Interviewer: The target is glycine cleavage system H protein from Thermosynechococcus vestitus: MTLTYPEDLQYLDSHEYLRLEGDTATLGISAFAVDQLGDIVFVELPAVGDALEPGERFGTIESVKAVEDLYAPLGGTVIAVNQAVIDNPEQIAADPYGEGWLVKVQVSTLPTGLLSAADYRALVEGS

The starting nanobody, numbered sequentially along its chain, is: DVQLVESGGGLVQPGGSLRLSCAASGDISNIIFMGWYRQAPGKQRELVATIFADGNTNYADSVKGRFTISRDNAKNTVYLQMNSLRPEDTAVYYCNALKAINKYESDEYWGQGTLVTVSS

The predicted pose of the binder on its target:
Amino acid sequence: MTLTYPEDLQYLDSHEYLRLEGDTATLGISAFAVDQLGDIVFVELPAVGDALEPGERFGTIESVKAVEDLYAPLGGTVIAVNQAVIDNPEQIAADPYGEGWLVKVQVSTLPTGLLSAADYRALVEGS
Amino acid sequence: DVQLVESGGGLVQPGGSLRLSCAASGDISNIIFMGWYRQAPGKQRELVATIFADGNTNYADSVKGRFTISRDNAKNTVYLQMNSLRPEDTAVYYCNALKAINKYESDEYWGQGTLVTVSS
Repeated sequence: MTLTYPEDLQYLDSHEYLRLEGDTATLGISAFAVDQLGDIVFVELPAVGDALEPGERFGTIESVKAVEDLYAPLGGTVIAVNQAVIDNPEQIAADPYGEGWLVKVQVSTLPTGLLSAADYRALVEGS
Repeated sequence: DVQLVESGGGLVQPGGSLRLSCAASGDISNIIFMGWYRQAPGKQRELVATIFADGNTNYADSVKGRFTISRDNAKNTVYLQMNSLRPEDTAVYYCNALKAINKYESDEYWGQGTLVTVSS
């Protein structure tokens, strides 16, 4: 099956994405991460007001197969957390780029060197 | 349930200075940050400066070195000191605040704006 990687997103090699809209960013995990994890059963996320630093762990995602850390692609302050995915973690897999978002952040530091959709696809589809 | 009132706008010549004030009142607990946006005629509203609860600040590139955001916690007031003003700084300046409602949600609050005109 062909997984999609929206062109308006930037990606980490740890499979988080960010969608930048002005000074606010939405964070989630890519369709590749969802495919690798399988059935997602738990997610631990920060709270509104928590600070993130680039490369810092900001949460944990747990499936029937694995427990993986979530890494921040930027620096900023958490302004929203998706309660729906905390209450119903399978929603992350159902719509990772839409309703499956994890946190929203007021951006303070946007690093260079994040992967484009094309570069990310090459990474995950390569060897 | 947060009220924000801006003041300090006016007409100033290029190279001049103004100090904007934003007084916060009401239920001001759990404010994560306060800041200033501006909107020039025919343009989108843009972020100018933010001051966070921990005292950290952030500035738009266009105002770095010229504008300084600060806070007086005793008066619940945030200030924007604008120096070396240019005609392109002409805009309505809006104060905003983000308040944590709980660990998942926040509310955003806006003032009504104060006009700054920089004209020779």

How does it sit?

Designer: Every structure and outcome here is a prediction from modelled complexes, not a measurement. The binder covers a patch of strands and loops. In CDR1, Ile32 lies against the target's Val48 and Gly49, and Phe33 against Ile79 and Gln106. Phe52 in CDR2 meets the target's Thr77, while framework Tyr37 hydrogen-bonds to its Asp23. In CDR3, Leu98 rests on the target's Ile79, and Lys103, Tyr104 and Ser106 bond to the target backbone at Val48, Val81 and Ile79, respectively. This is our first template, the design each mutant must beat to replace it.

Interviewer: Is the binder mutation Y104E enhancing, neutral or detrimental for affinity?

Designer: Detrimental, as predicted. Tyr104 lies against the target's Val81, Gln83 and Ile86. Glutamate keeps the backbone bond but loses Ile86, a hydrophobic neighbour probably better suited to a ring than a charge.

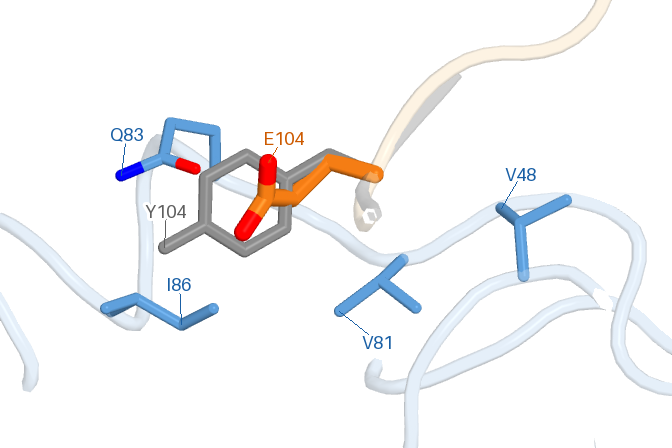
Y104E, with the old side chain gray, the new one orange, and the target's Val81, Gln83 and Ile86 blue. Here and below, any dashes link polar atoms that lie close in one sampled model; the description keeps to bonds found in a majority of the models.

Interviewer: I need a binder at least as good as the template. Does I32L clear that bar?

Designer: Yes, it is predicted to surpass it, and becomes the template. Leucine keeps the target's Gly49 but leaves Val48. That doesn't explain the gain, though branching farther from the backbone may ease the fit.

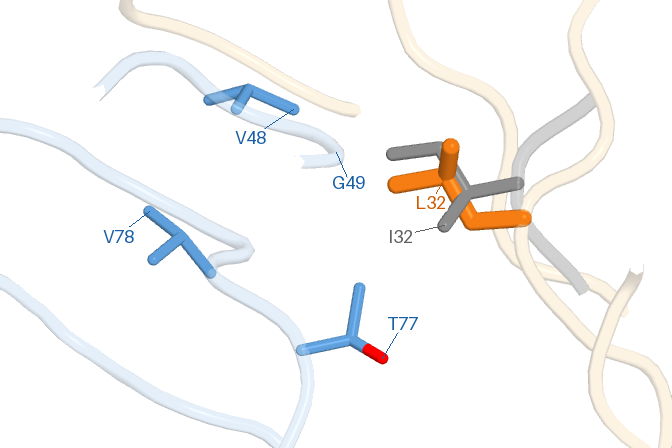
I32L beside the target's Val48 and Gly49.

Interviewer: Would L32F compromise the binder's hold?

Designer: Yes, the modelled hold weakens. The ring adds the target's Val48 and Thr77, and binder Tyr37 gains a bond to Gln106. But the binder's Phe33 and Leu98 both leave Ile79, and its Leu47 leaves Asp23, suggesting that the bulk displaces useful packing.

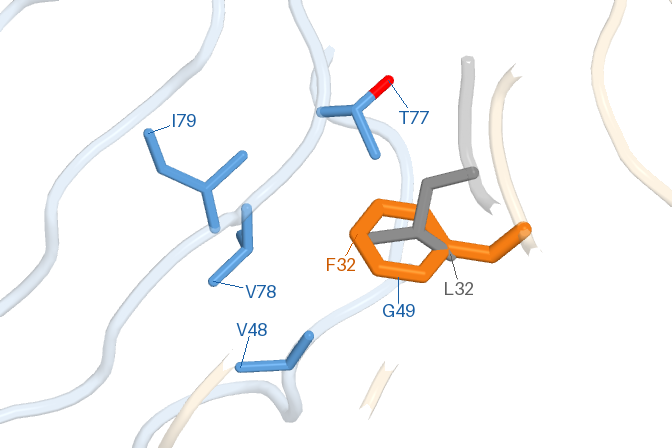
L32F near the target's Val48, Gly49 and Thr77.

Interviewer: Will F52Y with Y104I engage the target more strongly?

Designer: No, less strongly, by prediction. In the template, Phe52 lies against the target's Thr77, Gln106 and Ser108; tyrosine trades that for a hydrogen bond to Gln106. Ile104, though hydrophobic, misses the target's Ile86. Either loss could matter.

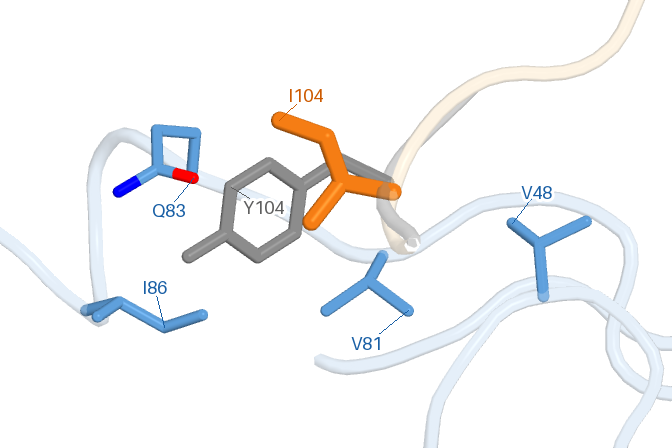
Y104I beside the target's Val81, Gln83 and Ile86.

Interviewer: Tell me if T50K with Y104D compromises binding.

Designer: Yes, predicted binding suffers badly. Thr50 only grazes the target's Gln106, whereas lysine presses against it and forms a salt bridge with Asp23. However, Asp104 misses the target's Ile86, Phe33 leaves Ile79, and Phe52 leaves Thr77. The charge pair apparently cannot repay the lost packing.

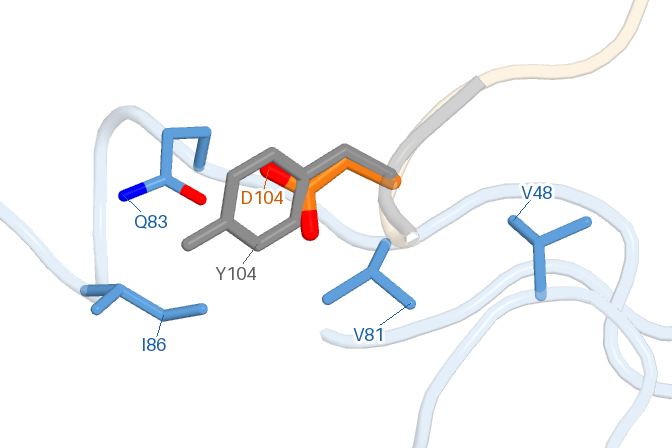
Y104D beside the target's Val81, Gln83 and Ile86.

Interviewer: How would you classify A100Y's effect on affinity?

Designer: Detrimental in the model. Ala100 in CDR3 just brushes the target's Val48. Tyrosine makes fuller contact, but binder Phe52 comes off Thr77, so the larger side chain may shift the binder.

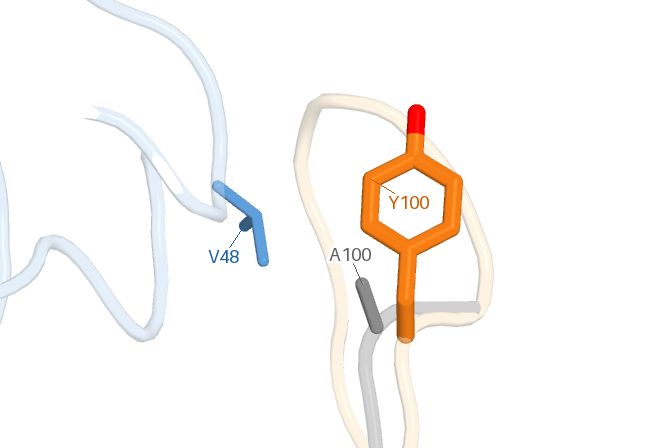
A100Y beside the target's Val48.

Interviewer: Does F52I with Y104R at least match the template?

Designer: No, it is predicted to fall far short. Arg104 still reaches the target's Val81 and Ile86, and hydrogen-bonds to Gln83. Ile52 has no lasting contact, which makes the missing Phe52 ring a plausible cause, though the pair isn't separated.

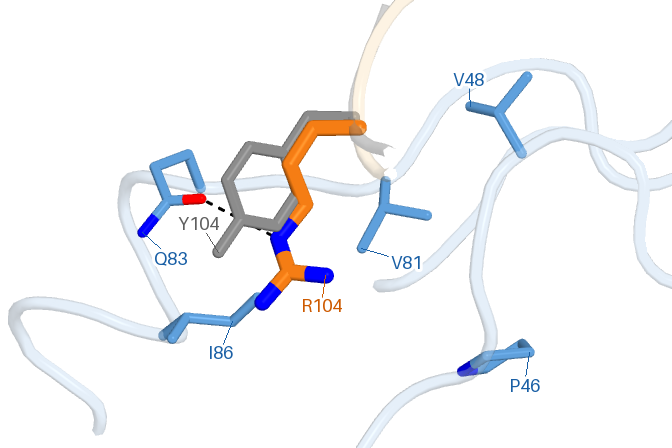
Y104R among the target's Val81, Gln83 and Ile86.

Interviewer: Would L32P with T50K loosen the hold?

Designer: Yes, the computed hold is much weaker. Pro32 still touches the target's Gly49, and Lys50 bonds to Gln106 and Ser108, while binder Leu47 leaves Asp23. Proline may strain CDR1, or lysine may crowd the interface.

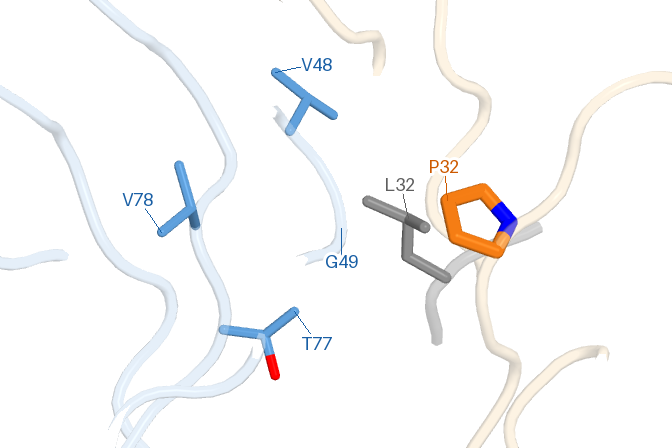
L32P beside the target's Val48 and Gly49.

Interviewer: Will K103S with Y104L bind more strongly?

Designer: No, weaker binding is expected. Both backbone bonds survive, but Ser103 loses lysine's contact with the target's Ala47, and Leu104 misses Ile86. The smaller side chains probably cover too little surface.

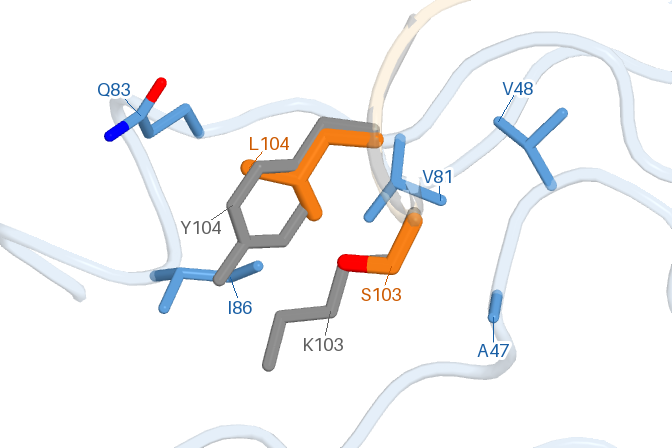
K103S and Y104L near the target's Ala47, Val48, Val81 and Ile86.

Interviewer: Tell me whether Y104R with S106G harms binding.

Designer: Yes, severely, according to the prediction. The mutant has no reliable placement, so its contacts can't be read. Glycine removes the hydroxyl available to the target's Ile79 backbone and could loosen CDR3, but arginine may contribute too.

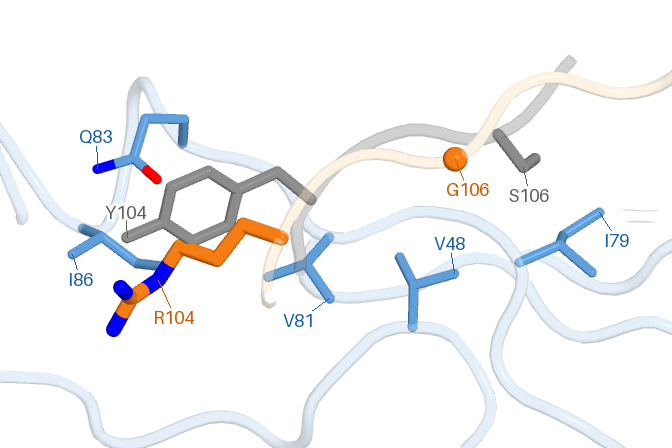
Y104R and S106G with the target's Ile79, Val81 and Ile86.

Interviewer: Is F33Y with F52G enhancing, neutral or detrimental?

Designer: Strongly detrimental, as modelled. Tyr33 keeps the target's Gln106 but exchanges Ile79 for Thr77, and Gly52 has no side chain to replace the ring's contacts. Both changes plausibly weaken packing across the strands.

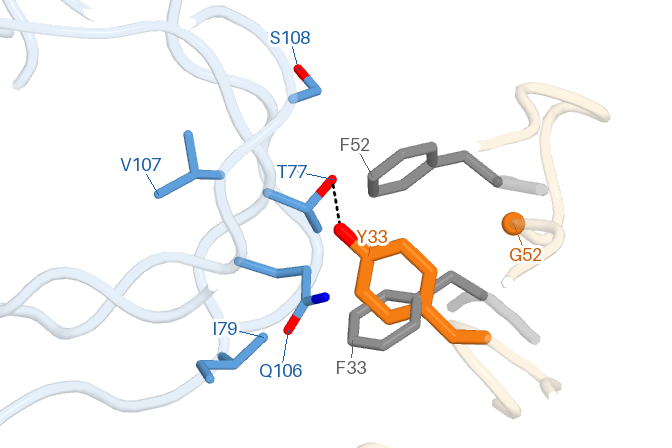
F33Y and F52G facing the target's Thr77, Ile79, Gln106 and Ser108.

Interviewer: Does L32Y clear the template's bar?

Designer: No, the prediction puts it far below, with no dependable pose. Leucine's place against the target's Gly49 may be too tight for tyrosine, as it seems to be for phenylalanine.

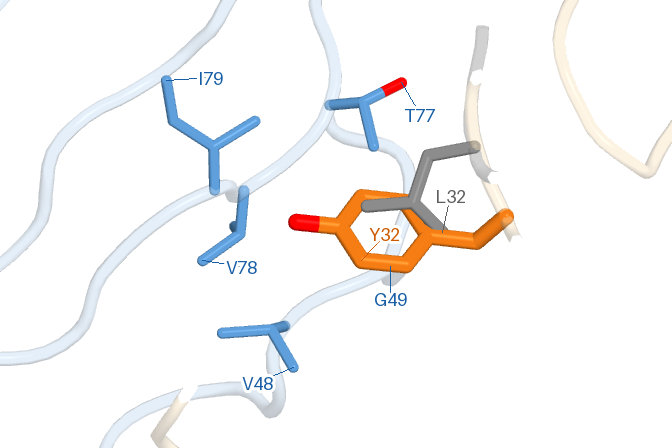
L32Y with the target's Val48, Gly49 and Thr77.

Interviewer: Would N58L with A100T weaken the hold?

Designer: Yes, the predicted hold drops sharply. Leu58 in CDR2 keeps the target's Ser108 but cannot make asparagine's hydrogen bond to the Val107 backbone. Thr100 sits more fully on the target's Val48. The lost bond may matter, but neither mutation is isolated.

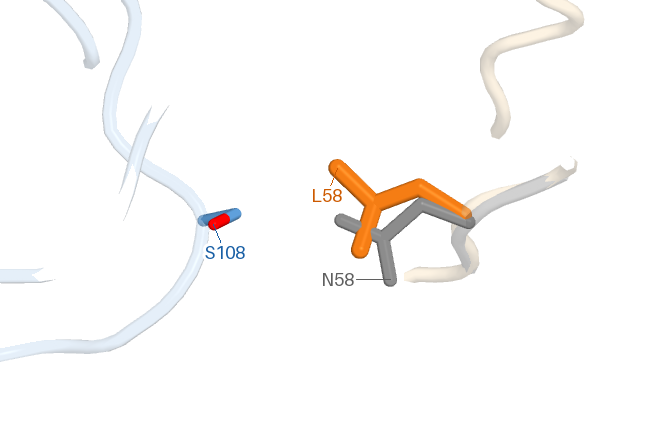
N58L beside the target's Ser108, with the old binder laid onto the new pose.

Interviewer: Will L32S with K103Y strengthen engagement?

Designer: No, it is computed to be far weaker, and the binder's position is uncertain. Serine removes hydrophobic bulk beside the target's Gly49, and tyrosine brings a ring near Ala47, but no contacts reveal which matters.

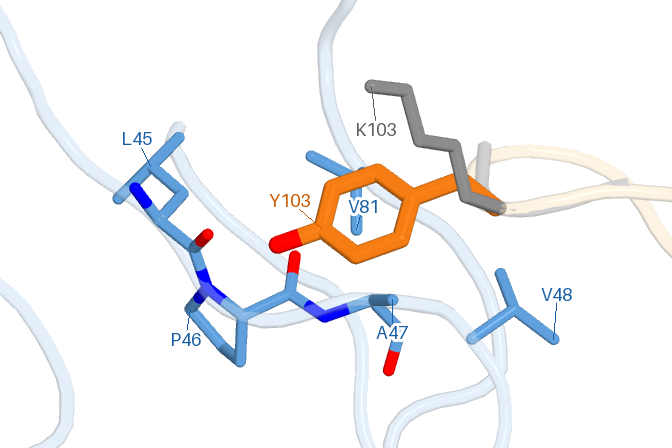
K103Y near the target's Ala47 and Val48, with the mutant laid onto the template's pose.

Interviewer: Tell me if L98W with K103Q compromises binding.

Designer: It doesn't; predicted binding strengthens, and this becomes the template. Trp98 stays on the target's Ile79, perhaps covering it better with its broad ring. Gln103 gives up the target's Ala47 but keeps the Val48 backbone bond, and binder Phe33 gains Thr77. The credit belongs to the pair.

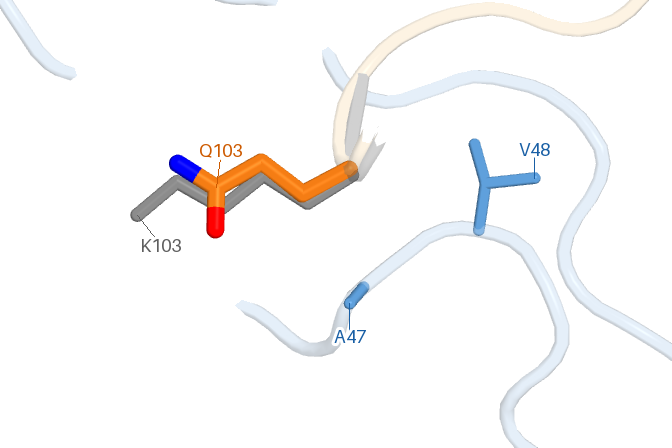
K103Q beside the target's Ala47 and Val48.

Interviewer: How do you classify F33P?

Designer: Highly detrimental to predicted affinity. Proline retains the target's Thr77 and Gln106 but loses Ile79. It probably lacks the ring's reach and may also distort CDR1.

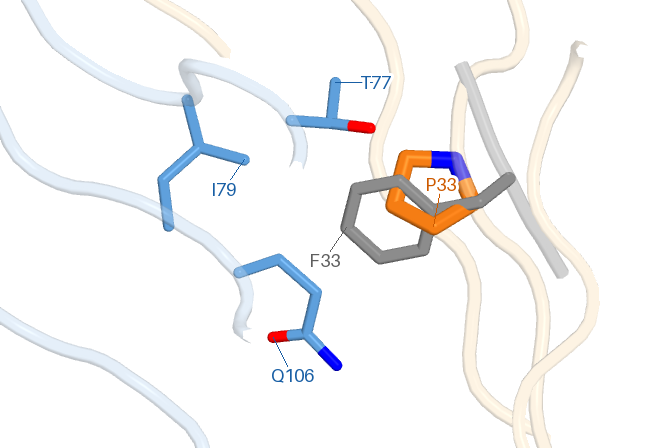
F33P facing the target's Thr77, Ile79 and Gln106.

Interviewer: On this template, does L32Y meet the bar?

Designer: No, it is predicted to miss by far. Tyrosine adds the target's Val48 and Thr77, but binder Phe33 loses Thr77 and Ile79, and Tyr37 switches its bond from Asp23 to Gln106. A ring here again seems to dislodge its neighbours.

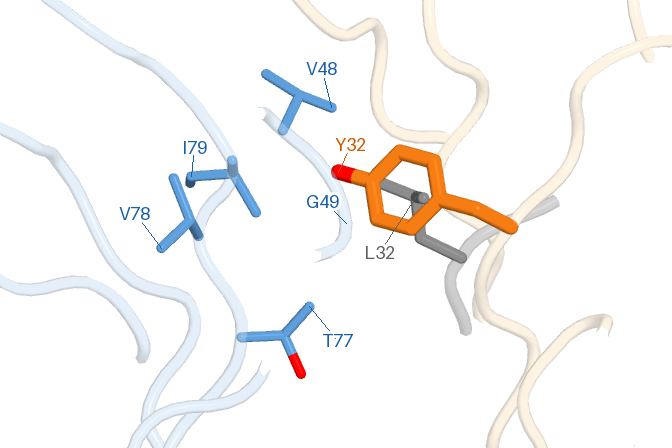
L32Y near the target's Val48, Gly49, Thr77 and Ile79.

Interviewer: Which design is best overall?

Designer: The one carrying I32L, L98W and K103Q, with a confidently modelled interface and far better predicted binding than the start: DVQLVESGGGLVQPGGSLRLSCAASGDISNILFMGWYRQAPGKQRELVATIFADGNTNYADSVKGRFTISRDNAKNTVYLQMNSLRPEDTAVYYCNAWKAINQYESDEYWGQGTLVTVSS

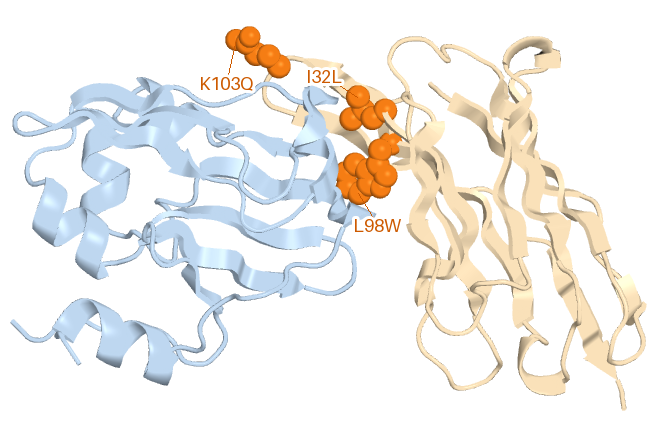
The final complex, with the target pale blue, the binder pale orange, and side chains that differ from the start as orange spheres.

Interviewer: What does this target want from a binder?

Designer: The predictions favor aromatic cover over its strands: the binder's Phe33 and Trp98 on Ile79, and Phe52 across Thr77, Gln106 and Ser108. They favor leucine at binder position 32 against the target's Gly49, and tyrosine at 104 reaching Ile86.

The favored design also keeps hydrogen bonds from binder residues 103, 104 and 106 to the target's backbone, and from Tyr37 to its Asp23. Glutamine serves at 103 alongside Trp98, and serine at 106 and asparagine at 58 look worth retaining.

The predictions disfavor rings at binder positions 32 and 100, proline at 33, and glutamate at 104. Lysine at 50 and replacements for Phe52 also fare poorly, though only seen in pairs. Above all, avoid new contacts that cost the existing packing on the target's Thr77 and Ile79.